Sixteen-letter swaps aside, what does a bAvd-like protein ask of a minibinder?

The target is a bacterial bAvd-like domain-containing protein: MFYENMPLYLLLIEILKIEYTYIHNVQKEYKYSLGDEVICLTWNIIDLFIEAQTTNANTGEKKKIVTTIAQKLECLKLRIRFLTELKQLSLHQTTHINELVVGIGKMIGSWQKNV

The starting design is a 75-residue minibinder: SKEEEFDKLLKELKEDFKKLKKAGKDGDEKLQDKIVKKIAKAAAIIGKMSDDGDEETKEELDERFEEFADEVFNQ

A model of the two together, with the target as the first chain:
């Protein structure tokens, strides 16, 4: 399947757009540290996803990429939780992001089992 | 019920991905947007079960969502 049509890619692009929108309003003391880290982790996951599309499954290298993606998702989840605890995301914003994170997590979990 | 809504969403998502696979590189931006919204809505139903303390239903829906993800992952 064309990778831009894959559910994981679609969810990653959507959450990236939402992050740019919501991080815009985070206070400066958190925006250019914790906020930037959220966006950067998401870009890193997207970049790794794209790299995986050209990596042979037979070498074990693809499995390493997918494991790294799973680890970065956990790092992303922690930072989103911390922004919420610091009152930098509203309950609505947090719920909206977390709905996408759940879907992303299911896709990555399935990918890990099949790679 | 929320369970019926969830199952309907997954059934629709499976059909949507079949259509998206046929579109290939030509894409279908409206269909892609519908898919993202349906996945988010399915996740929201699971979140509702967790908020309501219905852990049995939450776990069941989590499993069905995972099965859906397994089915569509390599299409």
């Amino acid at each position: 399947m064309f990778y831009e049509n894959m559910p994981l890619y679609l969810l990653l692009i959507e959450i990236l757009k939402i992050e740019y929108t919501y991080i815009h309003n985070v206070q400066k003391e958190y925006k250019y540290s914790l906020g930037d880290e959220v966006i950067c982790l998401t870009w890193n996951i997207i970049d790794l996803f794209i790299e995986a599309q050209t990596t042979n499954a037979n070498t074990g290298e693809k499995k390493k990429i997918v494991t790294t993606i799973a680890q970065k998702l956990e790092c992303l989840k922690l930072r989103i939780r911390f922004l919420t605890e610091l009152k930098q995301l509203s309950l609505h914003q947090t719920t909206h992001i977390n709905e996408l994170v759940v879907g992303i997590g299911k896709m990555i979990g399935s990918w890990q089992k099949n790679v | 019920s929320k369970e019926e809504e969830f199952d309907k969403l997954l059934k629709e998502l499976k059909e949507d991905f079949k259509k998206l696979k046929k579109a290939g590189k030509d894409g279908d931006e409206k269909l892609q947007d519908k898919i993202v919204k349906k996945i988010a809505k399915a996740a929201a139903i699971i979140g509702k079960m967790s908020d309501d303390g219905d852990e049995e239903t939450k776990e069941e829906l989590d499993e069905r969502f995972e099965e859906f993800a397994d089915e569509v992952f390599n299409q």

The binder's three helices meet the target's N-terminal stretch, M1 to E14, and a helical face from E99 to K113. All structures and changes in binding described here are computed, not measured. Each trial makes swaps in the reference, the best design so far, which is initially the starting design.

Trial 1. Problem: Binder K21 rests on target M1, binder F68 on target M107, and binder Q75 grazes target M1. What does K21M/F68M/Q75N do? Solution: The variant is predicted to bind far worse. No reliable pose emerges, and the three swaps cannot be judged separately.

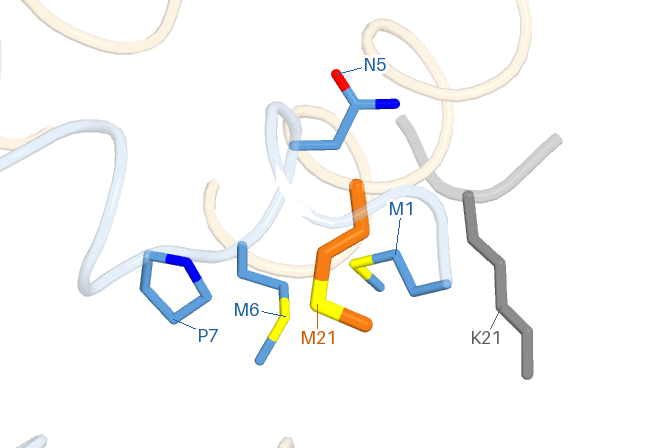
K21M overlaid on the reference pose near target M1, N5, M6 and P7, with the old side chain gray, the new one orange and target residues blue. Only one of the repeated predictions is pictured each time, with dashes for its possible hydrogen bonds; only those that persist from model to model count as bonds in the text.

Trial 2. Problem: Binder Q32 hydrogen-bonds to target N5 and touches L10, while binder K21 and F73 lie against target M1 and W111, respectively. How does K21W/Q32M/F73L fare? Solution: Predicted affinity decreases sharply. The model finds no convincing placement, leaving the responsible swap unknown.

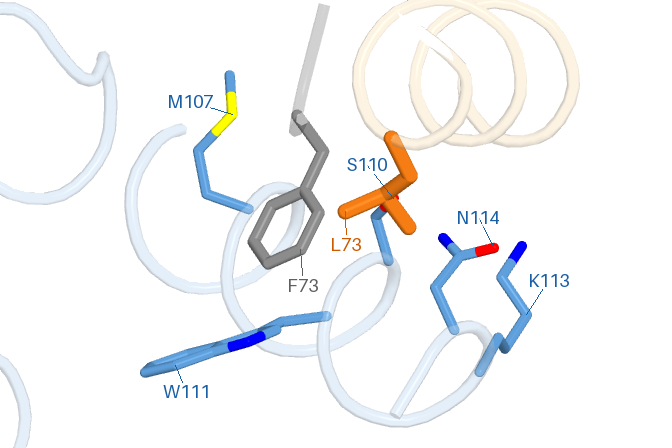
F73L overlaid on the reference pose near target M107, S110, W111, K113 and N114.

Trial 3. Problem: Binder A43, in helix 2, sits against target E99 and V102. What follows from A43F? Solution: The modelled interaction gets much weaker. The ring reaches target V102, G103 and K106, but binder A44 loses target E99, and binder F68 and A69 lose target M107. Its bulk probably pries neighboring contacts apart.

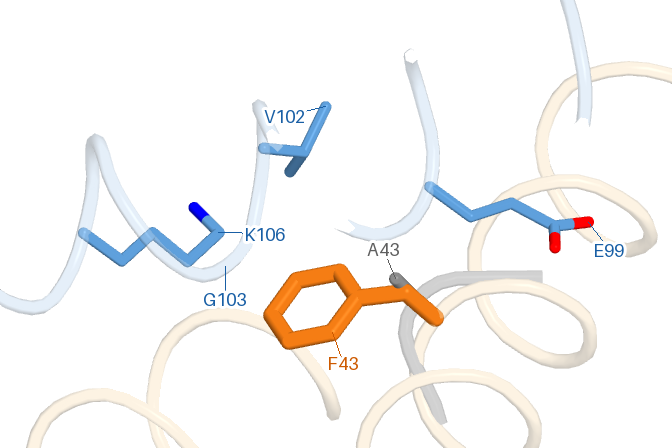
A43F with target E99, V102, G103 and K106.

Trial 4. Problem: Binder K25, in a loop, leans on target F2. What happens with K25E? Solution: The variant is expected to be a much weaker binder. Glutamate finds no lasting partner, the pose shifts, and binder G24 loses its backbone hydrogen bond to target N5. Lysine's longer hydrocarbon stem, or its charge, may help seat this loop.

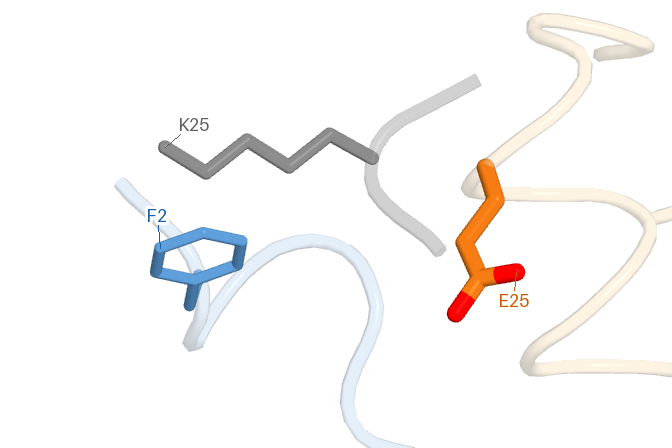
K25E with target F2.

Trial 5. Problem: Binder Q32 bonds to target N5, binder A44 touches target E99, and binder F65 covers target G103 and K106. What about Q32M/A44H/F65M? Solution: Predicted affinity decreases. In a shifted pose, binder H44 hydrogen-bonds to the target backbone at H96 and L100, and binder M65 meets target K106 and M107. However, binder positions 24 and 32 both lose their bonds to target N5, which may outweigh the gains.

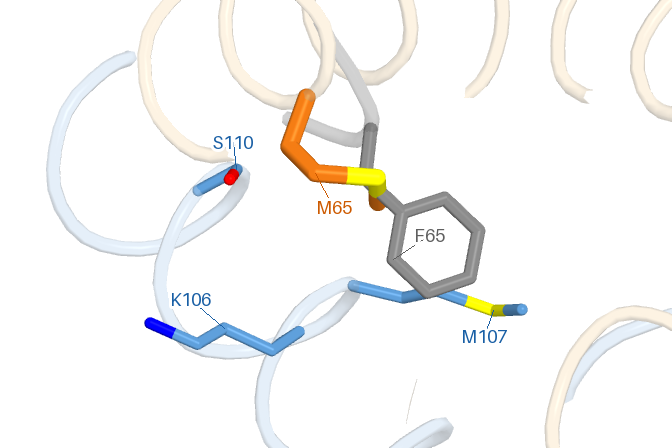
F65M with target K106, M107 and S110, the old binder overlaid on the new pose.

Trial 6. Problem: Binder A40, in helix 2, only brushes target E99 and L100. What does A40V bring? Solution: This variant is predicted to bind far worse, with no dependable pose. A branched side chain may crowd the site, and valine also suits a helix less well than alanine.

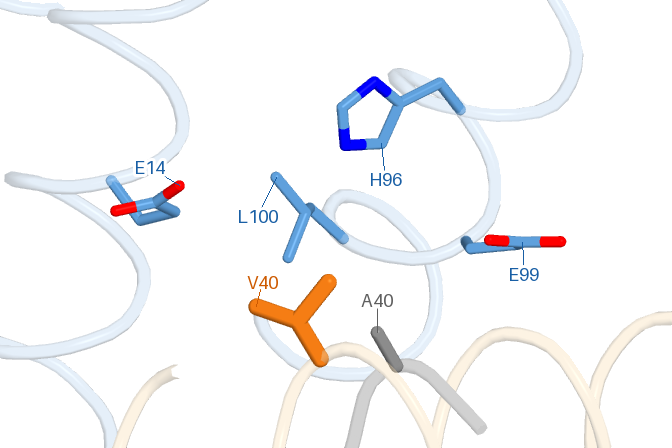
A40V overlaid on the reference pose near target E14, H96, E99 and L100.

Trial 7. Problem: Binder A69, in helix 3, nestles against target K106 and M107. How does A69Q fare? Solution: The modelled interaction gets much weaker. Glutamine keeps target M107 but loses K106. Binder I39 picks up target M107 as binder F68 lets go, suggesting that the longer side chain disturbs a close fit.

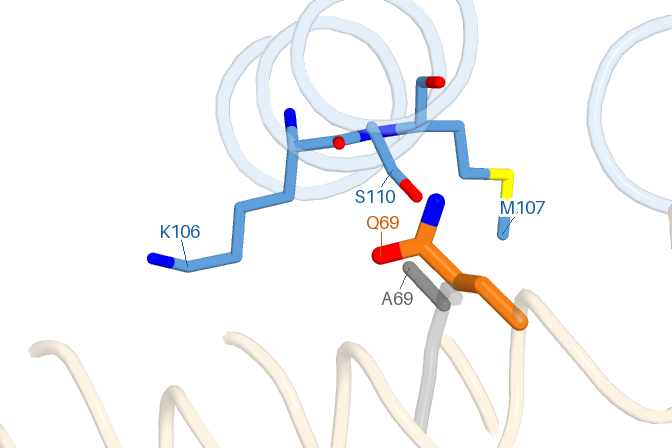
A69Q with target K106, M107 and S110.

Trial 8. Problem: Binder Q75, the last residue, hardly touches target M1. What is the effect of Q75D? Solution: Predicted affinity decreases steeply, and no trustworthy pose remains. The swap adds negative charge, but so faint an original contact does not explain the loss.

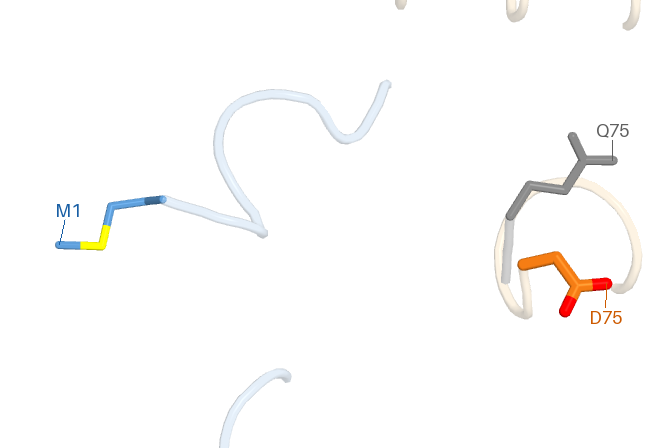
Q75D with target M1.

Trial 9. Problem: Binder A69 still lies against target K106 and M107. What does the nonpolar swap A69M do? Solution: A much weaker binder is expected. Like glutamine, methionine keeps only target M107 and costs binder F68 its contact there. Since polar and nonpolar replacements behave alike, size is the likely trouble.

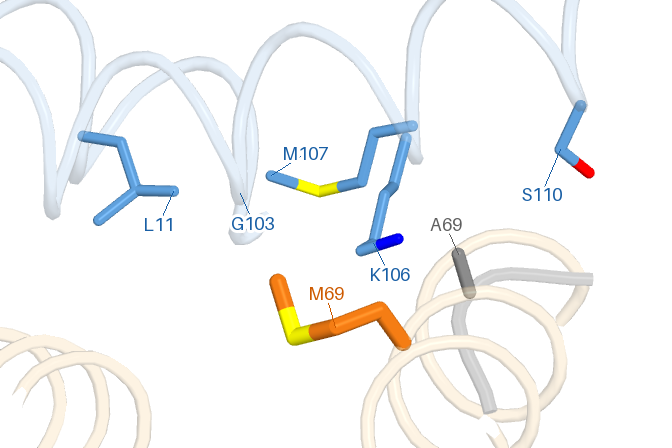
A69M with target L11, G103, K106, M107 and S110.

Trial 10. Problem: Binder Q32, in helix 2, bonds to target N5 and touches L10. What does Q32M do alone? Solution: It is predicted to bind far worse. Methionine moves onto target M6, the pose shifts, and both binder positions 24 and 32 lose their bonds to target N5. A hydrogen-bonding tip appears to matter here. The milder predicted loss in trial 5 suggests that the other swaps there partly compensated.

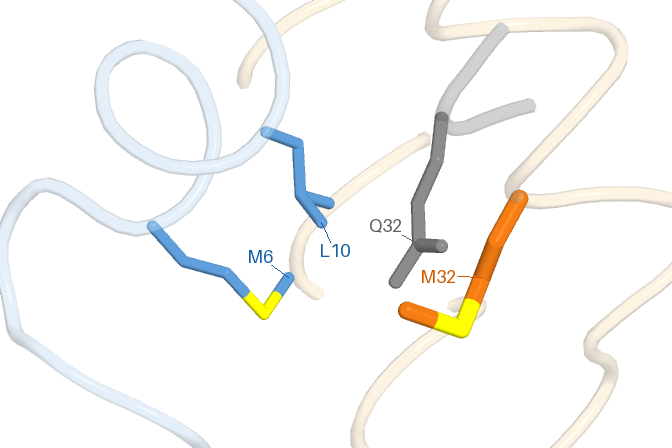
Q32M with target M6 and L10, the old binder overlaid on the new pose.

Trial 11. Problem: Binder F17 rests on target P7, binder K21 on target M1, and binder E66 forms a salt bridge with target K113. What comes of F17Y/K21N/E66Q? Solution: The modelled interaction gets far weaker, and the pose is uncertain. Added polarity beside proline or the removed charges could contribute, but no swap is isolated.

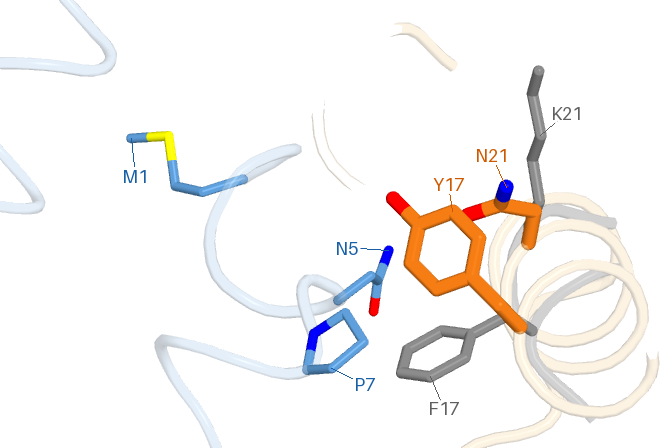
F17Y and K21N with target M1, N5 and P7.

Trial 12. Problem: Binder K19 and A23, in helix 1, have no persistent target contacts, while binder A44 touches target E99. How does K19E/A23L/A44G fare? Solution: Predicted affinity increases, and this variant becomes the reference. Binder E19 and L23 still make no lasting contact, and binder G44 only grazes target E99. The contacts do not explain the gain or show which swap provides it.

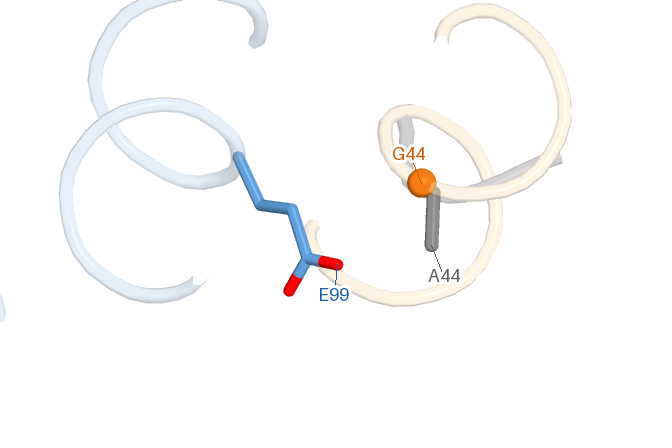
A44G with target E99.

Trial 13. Problem: In this reference, binder K25 skims target M1, binder A40 skims target E99 and L100, and binder A69 meets target K106 and M107. What does K25A/A40Y/A69K do? Solution: The variant is expected to be a far weaker binder and has no reliable pose. Crowding at binder positions 40 and 69 would fit earlier trials, though the blame cannot be divided.

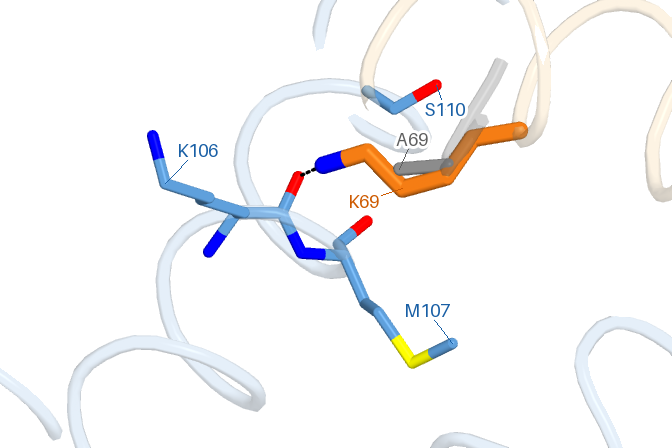
A69K with target K106, M107 and S110.

Trial 14. Problem: Binder E66 now forms a salt bridge with target K106, binder F68 lies on target M107, and binder K25 skims target M1. What about K25E/E66L/F68R? Solution: Predicted affinity decreases greatly, with no credible placement. Leucine cannot form the salt bridge and arginine puts charge at a nonpolar contact, but K25E was already harmful alone in the starting design.

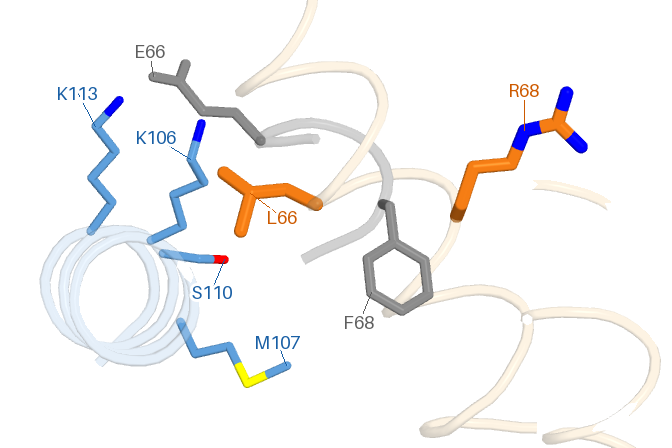
E66L and F68R with target K106, M107, S110 and K113.

Trial 15. Problem: Binder Q32 retains its bond to target N5 and its contact with L10. What happens with Q32K? Solution: The variant is predicted to bind better and becomes the reference. Lysine preserves both contacts, offering a hydrocarbon stem and the hydrogen-bond donor that methionine lacks. Its positive charge may help, but the unchanged contacts do not explain its edge over glutamine.

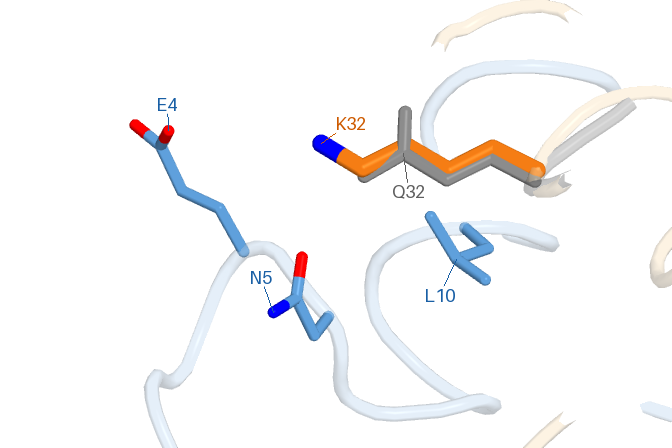
Q32K with target E4, N5 and L10.

Trial 16. Problem: Binder F73, in helix 3, now touches target M6 and W111. What does F73M do? Solution: The modelled interaction gets stronger, and the swap is kept. Methionine retains both partners and adds target P7, L8, M107 and S110. Binder V72 also gains target M107, and binder Q75 settles on target M1. A flexible chain probably fits this mostly nonpolar pocket better than a rigid ring.

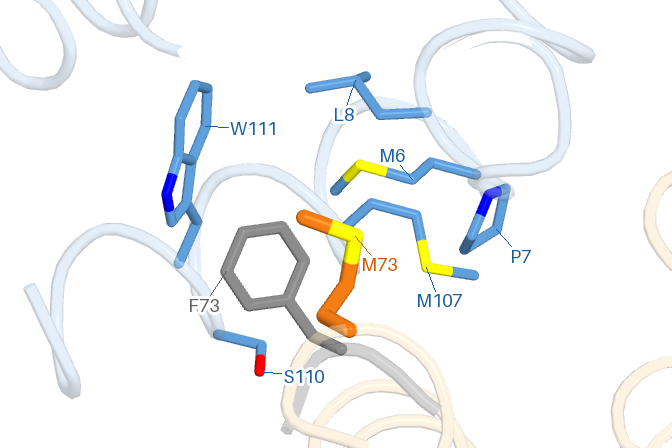
F73M with target M6, P7, L8, M107, S110 and W111.

The best design carries K19E/A23L/Q32K/A44G/F73M, has a confidently modelled interface, and is predicted to bind far better than the start: SKEEEFDKLLKELKEDFKELKKLGKDGDEKLKDKIVKKIAKAAGIIGKMSDDGDEETKEELDERFEEFADEVMNQ

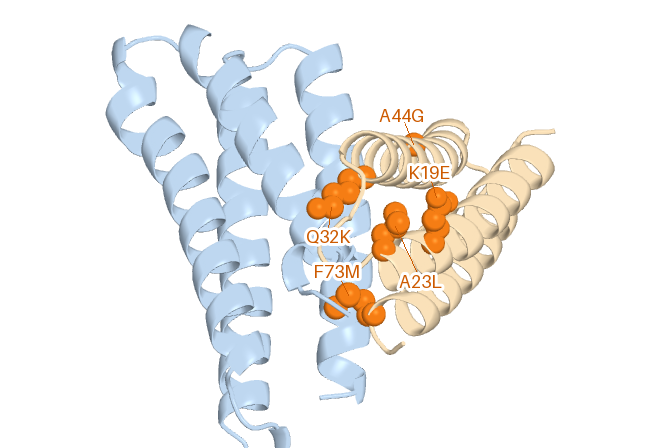
The final complex, with the target pale blue, the binder pale orange and side chains that differ from the start as orange spheres.

What does this target want? The predictions favor hydrogen bonds to target N5 from the binder's loop backbone and from position 32, where lysine does best among the residues tried. At binder position 73 they favor flexible, nonpolar methionine, reaching between target M6 and W111. At binder positions 40, 43 and 69 they favor alanine over every larger replacement tried.

The modelled interface also rests on nonpolar binder F17, V36, I39, F65, F68 and V72, which cover target P7, L10, L11, V102 and M107. Acidic binder D62, E66 and D70 pair with target K106 and K113. None of these binder residues is changed alone, so their individual worth is uncertain.

The predictions argue against methionine at binder position 32, glutamate at 25, aspartate at 75, and extra bulk where the binder's helices lie close to the target.